A nanobody on a BON domain-containing protein, residue by residue

What stands out at this site? A glutamate sits on a strand of the target, close to hydrophobic leucines, and the starting binder meets it with both an arginine and a tyrosine. The target is a BON domain-containing protein, and the binder is a nanobody, numbered here straight along its chain. All structures here are computed. Every outcome, likewise, is a score that a structure prediction model gives the interface, and no experiment has confirmed any of them.

Target: MSEINVSAEDGYEPGLYEIRLKGHLDTRWADQFEGMSFTHESDGTTLLSGLVADQAALHGMLRKVRDLVLPLVSVIQVDRKQVED
Starting binder: QVQLVESGGGVVQAGGSLRLSCAASGSLSNVVNFAWYRQAPGNVRRLVAAITADGRRANYEDSVRGRFTISRDNAENTVSLQMNSLKPEDTAIYYCNVVKRDPVTGEYYDSWGQGTQVTVSS

The two are predicted to dock like this:
Amino acid sequence: MSEINVSAEDGYEPGLYEIRLKGHLDTRWADQFEGMSFTHESDGTTLLSGLVADQAALHGMLRKVRDLVLPLVSVIQVDRKQVED
Amino acid sequence: QVQLVESGGGVVQAGGSLRLSCAASGSLSNVVNFAWYRQAPGNVRRLVAAITADGRRANYEDSVRGRFTISRDNAENTVSLQMNSLKPEDTAIYYCNVVKRDPVTGEYYDSWGQGTQVTVSS
């Protein structure tokens, strides 16, 4: 009865994602990606990074990326290291 | 280094409200997100809500959507979680979290508060 598999698992695990685009993203488009930090890299790419709550949120983000002119280079889920106290 | 200090936890009856606050101090450059997590007995620590460094966009776990509101006060360097319509299943230790990216290494780091207990009695 008390399965550890609770209905609270309806969503997917949250994760920190890094999305890389070829080129530098115009600031007008950056506002559509609220929740993402933006970095223009020296190799000519734009890095977006942020915490994505579930797979539905991730797919919504990728749909916005699809609508951009800039080619998508990569989408990866990154690990986080804890700062020791 | 970022130091996070949570406050506002306590005991409340079901249907009640609490407001958690997290005071952040230290270096706040290169912040990716602030977040609240919770850990109930026998469970892993799970995301409750996250908010961007600029405070403009929030994400919520489905079970708290519509009941909890995460917000950030840039002037006071605080992150808050307003919890309404509390249920016994919301009982947990709530942790404030910040994620930063080291611009030199490209690595991501968590910093955590010590946690604050929220207990919802029926």

Where does the binder touch? The glutamate is the target's E18, which the binder's R101 and Y108 reach from the long CDR3 loop. Nearby, the binder's D110 pairs with the target's R80, and its E107 with the target's K81. From CDR2, the binder's R56 pairs with the target's D31, and N59 hydrogen-bonds to the backbone of the target's L51. This design is the first lead.

With N to L at position 59, in CDR2, is binding to the target tightened or loosened?
Result: Tightened, by the look of the prediction, so this variant becomes the current lead. N59 held the backbone of the target's L51 through a hydrogen bond; L59 packs on the L51 side chain instead. Presumably a hydrophobic side chain suits a hydrophobic neighbor better here.

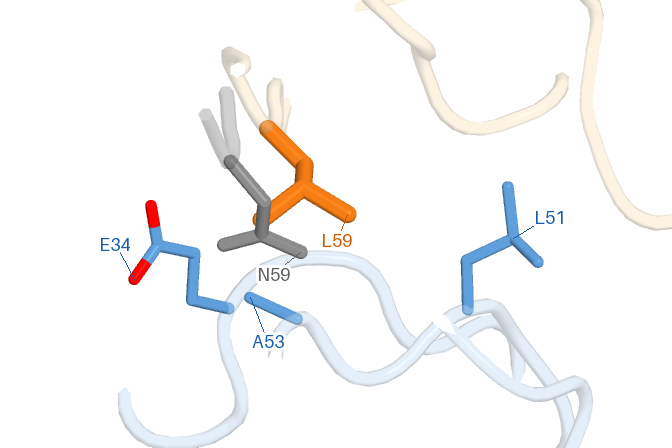
N to L at position 59 of the binder, old side chain gray and new one orange, with the target's E34, L51 and A53 in blue. These views use one predicted model apiece and draw its polar contacts as dashes; only those that persist from model to model count as bonds in the text.

We are deciding which designs to keep, so should the Y to H variant at position 108, in CDR3, bind the target worse than the current lead?
Result: Yes, worse, according to the model, and the lead stays. Y108 packs on the target's L16, E18, S49 and V78 and hydrogen-bonds to E18. H108 keeps the E18 bond and the backbone pairing with K81, but gives up S49 while touching R80. The smaller ring probably fills the site less well.

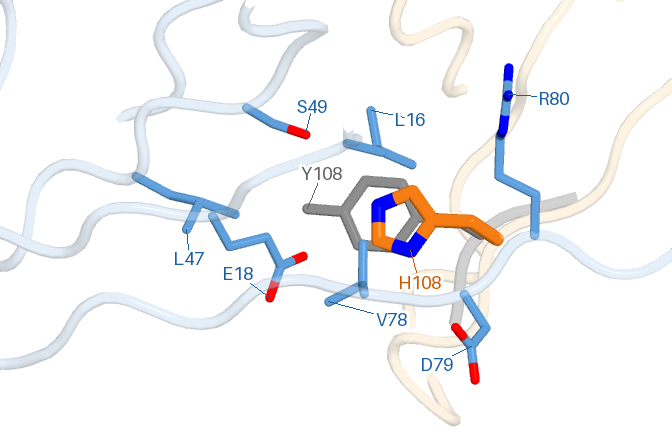
Y to H at position 108, with the target's L16, E18, L47, S49, V78, D79 and R80.

Could you tell me whether R to N at position 56, Y to V at position 109 and D to Q at position 110 together make a weaker binder?
Result: Not weaker, just about equivalent by prediction, so the lead is unchanged. N56 loses the salt bridge to the target's D31, and Q110 loses the one to R80. V109 still packs on K81 and V83, Q110 keeps its backbone bonds to the same two residues, and the binder's W112 gains a hydrogen bond to Q82. The contacts don't show how these changes balance.

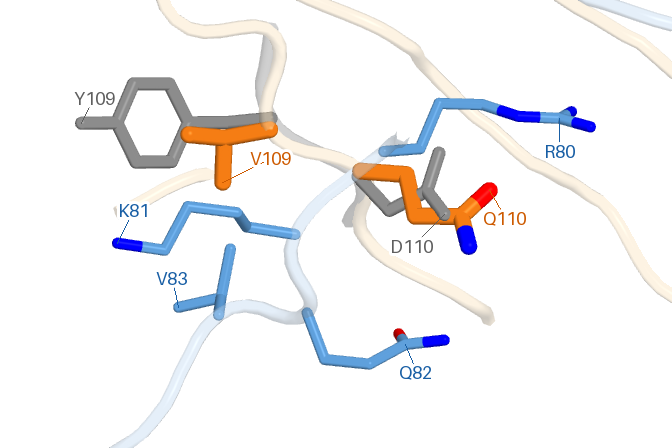
D to Q at position 110 and Y to V at position 109, with the target's R80, K81, Q82 and V83.

With Y to T at position 108, is binding tightened or loosened?
Result: Loosened, and by a wide margin in the prediction; the lead stays. Y108 offers the target an aromatic ring as well as its hydrogen bond to E18. The model cannot place the T108 variant with confidence, so its contacts can't be read. Threonine is small and has no ring, which likely leaves L16 and V78 poorly covered.

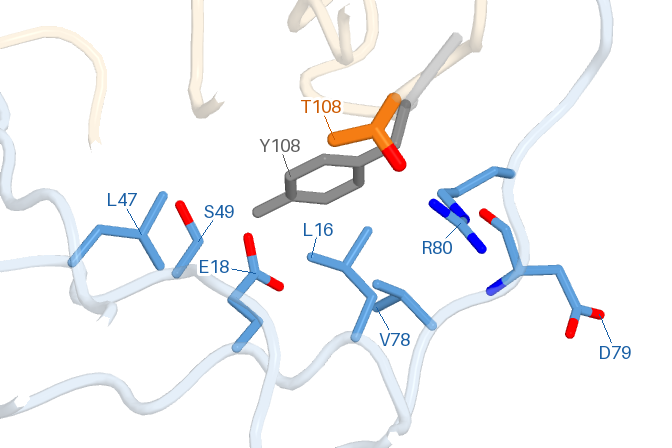
Y to T at position 108, the variant laid onto the earlier design's pose, with the target's L16, E18, L47, S49, V78, D79 and R80.

Should the variant with T to Q at position 52, R to G at position 101 and E to Q at position 107 bind worse than the current lead?
Result: Yes, far worse as modelled, and it is dropped. In the lead, T52 packs on the target's G35 and M36, R101 forms salt bridges with E18 and E41, and E107 forms one with K81. Both CDR3 substitutions remove a charge that had an opposite partner, a likely cost, though the three can't be separated and the new pose is uncertain.

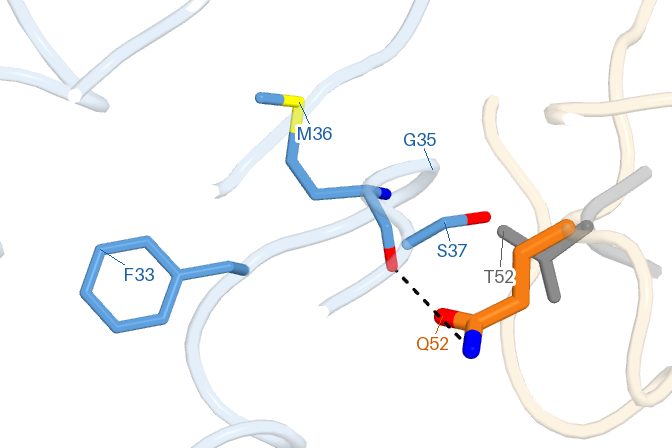
T to Q at position 52, with the target's F33, G35, M36 and S37.

Do L to F at position 59, R to E at position 101 and Y to L at position 108 make this a weaker binder?
Result: Yes, much weaker by prediction, and the lead holds. L59 had packed on the target's L51, R101 had paired with E18 and E41, and Y108 had bonded to E18. No reliable placement emerges for the new side chains. E101 would bring negative charge toward two target acids, a plausible source of trouble, but no substitution is isolated.

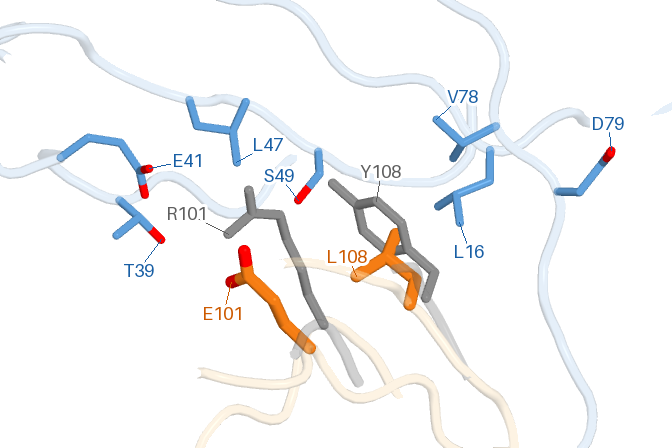
Y to L at position 108 and R to E at position 101, the variant laid onto the earlier design's pose, with the target's L16, T39, E41, L47, S49, V78 and D79.

With V to Y at position 32, A to L at position 53 and Y to W at position 108, is binding tightened or loosened?
Result: Loosened, and heavily, in the model's view; the lead stays. V32, in CDR1, makes a backbone hydrogen bond to the target's S37 and packs on S49, while A53 only grazes S37. All three replacements are larger, so crowding is a possible reason. The uncertain pose cannot confirm it, or say which one matters most.

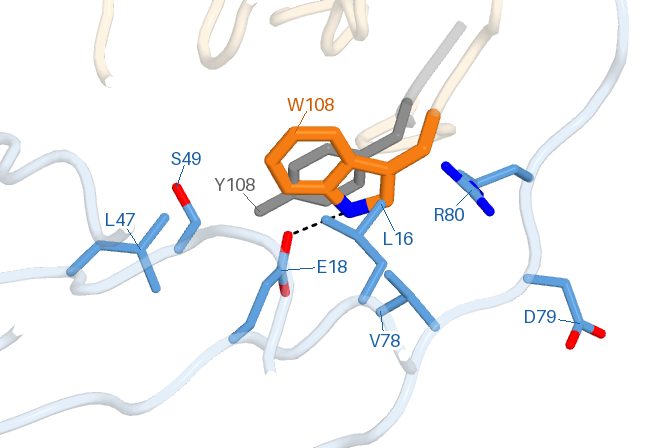
Y to W at position 108, with the target's L16, E18, L47, S49, V78, D79 and R80.

Should the variant with E to Y at position 107 and Y to S at position 108 bind worse than the current lead?
Result: Yes, far worse by computation, and it goes no further. E107 had a salt bridge to the target's K81, which an uncharged tyrosine cannot make, and S108 is much smaller than the tyrosine it replaces. Either loss could contribute. The variant's own contacts are too uncertain to read.

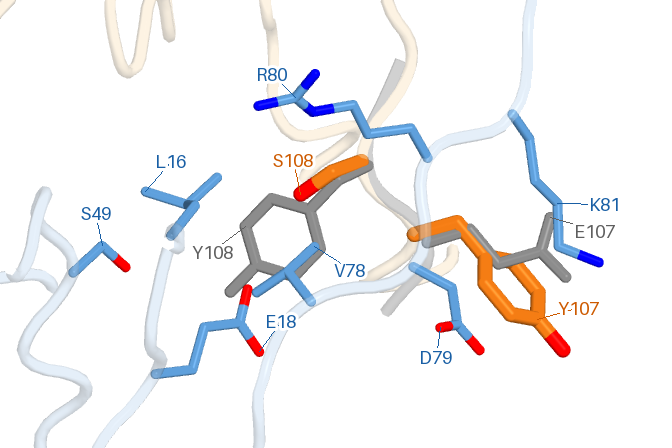
Y to S at position 108 and E to Y at position 107, with the target's L16, E18, S49, V78, D79, R80 and K81.

Do V to N at position 31, V to G at position 99 and Y to Q at position 108 make a weaker binder?
Result: Yes, a much weaker one as predicted, and the lead stays. V31 had no steady contact with the target, V99 packed on R80, and Y108 held its usual place around E18. G99 has no side chain to pack, and Q108 has no ring, so lost hydrophobic cover is a fair guess. Again the model gives no dependable pose.

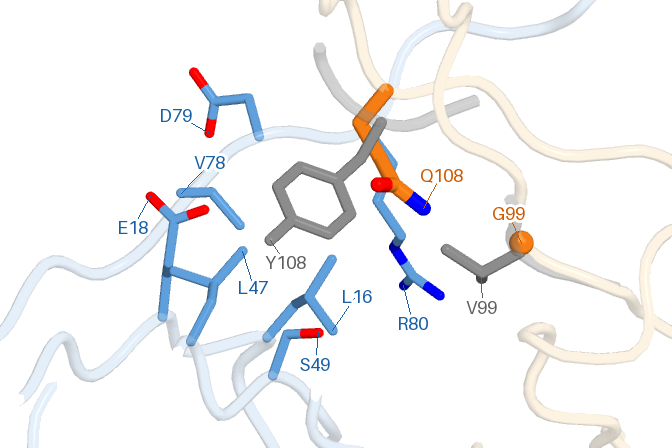
Y to Q at position 108 and V to G at position 99, the variant laid onto the earlier design's pose, with the target's L16, E18, L47, S49, V78, D79 and R80.

With R to Y at position 56, R to H at position 101 and Y to V at position 109, is binding tightened or loosened?
Result: Loosened a great deal, by prediction, so the lead is kept. This time the contacts are readable. Y56 has no steady contact where R56 paired with the target's D31; H101 only brushes L47, its salt bridges to E18 and E41 gone; V109 keeps V83 but not K81. The lost charge pairs probably matter, though their shares are unknown.

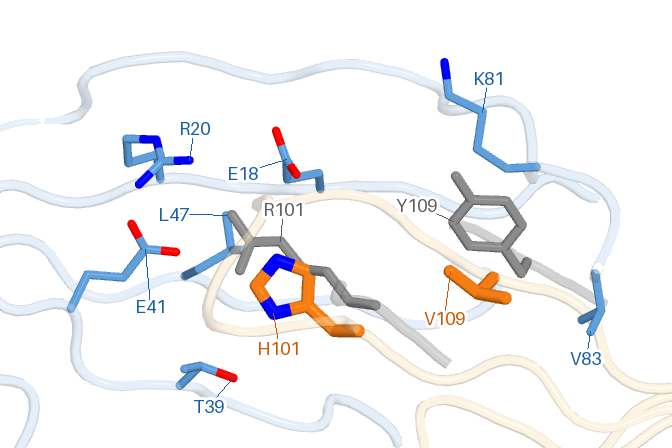
R to H at position 101 and Y to V at position 109, with the target's E18, R20, T39, E41, L47, K81 and V83.

Should the R to F variant at position 101 bind worse than the current lead?
Result: Yes, worse in the prediction, and the lead remains. R101 pairs with the target's E18 and E41 and packs on L47, despite sitting near the like-charged R20. F101 makes no steady contact. The binder's E107 also loses its salt bridge to K81, while new contacts appear elsewhere, including N33 on L51. An uncharged ring cannot replace the arginine's charge beside two acids, the likeliest reason.

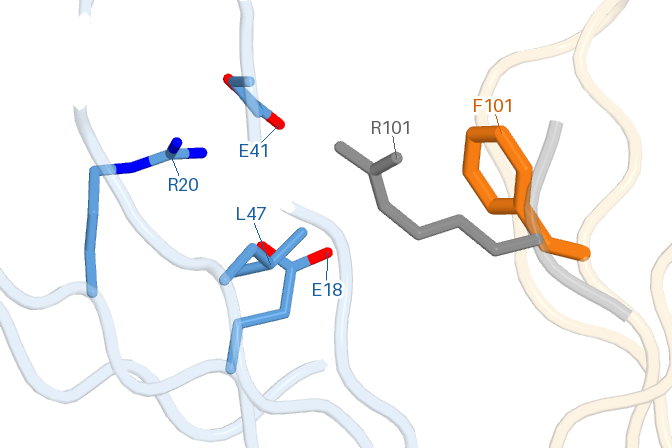
R to F at position 101, with the target's E18, R20, E41 and L47.

Do T to S at position 52, V to I at position 99 and G to K at position 106 make this a weaker binder?
Result: Not weaker; stronger, in fact, as modelled, and this becomes the current lead. V99 packed only on the target's R80, while I99 also reaches L16 and L51. S52 touches G35 and M36 more lightly than T52 did, and K106 comes just within reach of E41. The binder's N33 gains hydrogen bonds to the backbone of G35 and L51. The larger hydrophobic side chain at 99 may help, but the three arrived together.

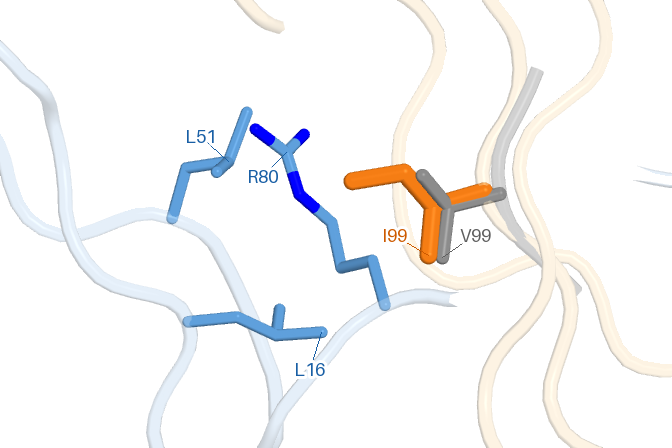
V to I at position 99, with the target's L16, L51 and R80.

With S to T at position 52, R to L at position 56 and L to N at position 59, is binding tightened or loosened?
Result: Loosened by a large amount, the model suggests, so the lead stands. T52 packs on the target's G35 and M36 again, and N59 recovers its hydrogen bond to the L51 backbone. Against that, L56 loses the salt bridge to D31, and N33 loses both its backbone bonds. N59 also gives up hydrophobic packing on L51, a likely part of the cost.

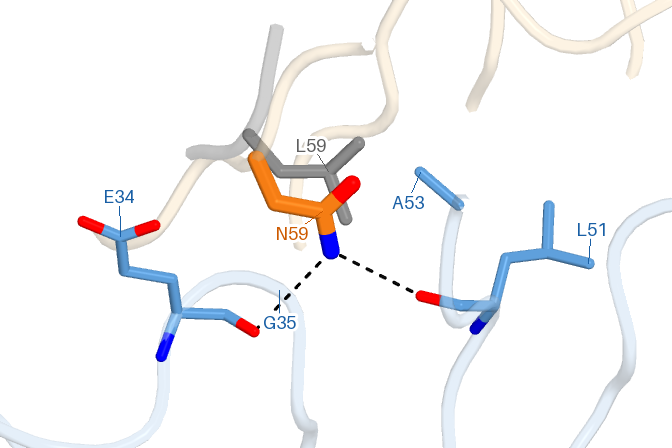
L to N at position 59, with the target's E34, G35, L51 and A53.

Should the variant with A to G at position 53 and S to Y at position 111 bind worse than the current lead?
Result: No, it should bind better, by prediction, and it takes over as the lead. G53 keeps the hydrogen bond to the target's S37, which comes from the binder's backbone and so survives the change of side chain. S111 only grazed V83; Y111 packs on it. The larger aromatic side chain may explain the gain, although neither substitution was tried alone.

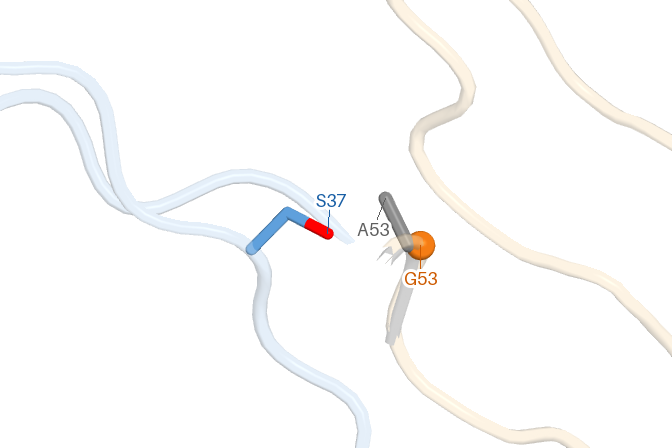
A to G at position 53, with the target's S37.

Do R to Y at position 57, L to N at position 59 and Y to S at position 111 make a weaker binder?
Result: Yes, far weaker as computed, and the lead is kept. R57 has a salt bridge to the target's D31 and hydrogen bonds to the backbone of G35 and M36. Y57 keeps only a hydrogen bond to D31 and packing on D31 and E34. S111 slips back to a light touch on V83, and N59 returns to the L51 backbone. Losing positive charge beside D31 probably hurts, but the blame is shared.

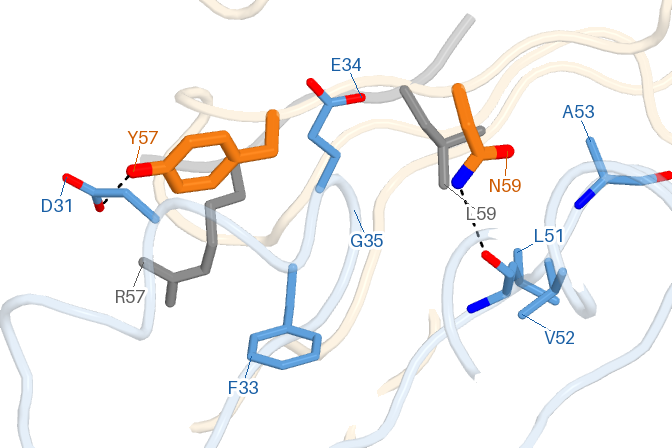
R to Y at position 57 and L to N at position 59, with the target's D31, F33, E34, G35, L51, V52 and A53.

With A to G at position 35 and Y to P at position 108, is binding tightened or loosened?
Result: Loosened, by the look of the model, so the lead stays. P108 still packs on the target's L16, V78 and R80 and keeps the backbone pairing with K81, but loses E18 and S49. Proline's side chain cannot hydrogen-bond to E18, a likely reason. G35 of the binder gives up only a faint touch on L51.

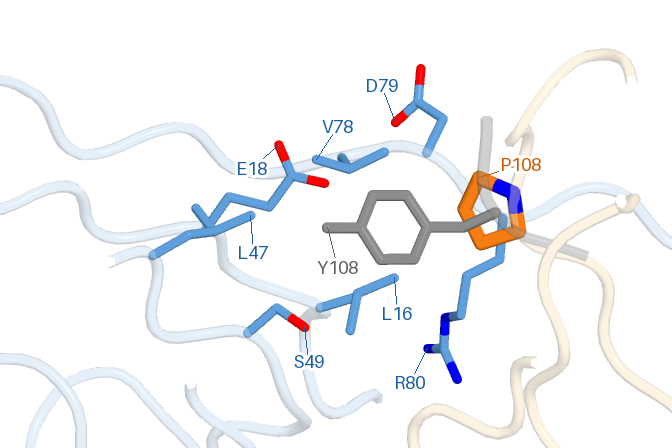
Y to P at position 108, with the target's L16, E18, L47, S49, V78, D79 and R80.

Which design finishes on top? The variant with G53 and Y111, which also carries L59, S52, I99 and K106 from earlier leads. It is predicted to bind far better than the starting design.

Final binder: QVQLVESGGGVVQAGGSLRLSCAASGSLSNVVNFAWYRQAPGNVRRLVAAISGDGRRALYEDSVRGRFTISRDNAENTVSLQMNSLKPEDTAIYYCNVIKRDPVTKEYYDYWGQGTQVTVSS

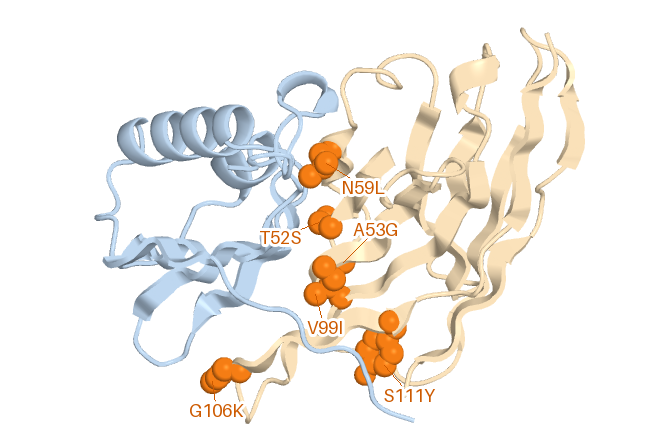
The whole final complex, target pale blue and binder pale orange, with the side chains that differ from the start as orange spheres.

What does this target want from a binder? The predictions favor a tyrosine at 108, packed around the target's L16, E18, S49 and V78 and bonded to E18. Every replacement there scored worse, and H and T did so alone. They favor a positive arginine at 101 facing E18 and E41: F alone scored worse, and G, E and H appeared only in losing groups.

Near the target's L51, they favor leucine over asparagine at 59, the clearest gain from a single substitution. Isoleucine at 99 and tyrosine at 111 offer hydrophobic or aromatic cover for L16, L51 and V83, though both came with other changes. Keeping E107 opposite K81 and R57 opposite D31 looks prudent, on evidence from grouped changes only. The charges at 56 and 110 seem more negotiable, since one variant lost both and scored about the same.

What is best avoided? Small or nonaromatic side chains at 108, and a neutral or negative one at 101.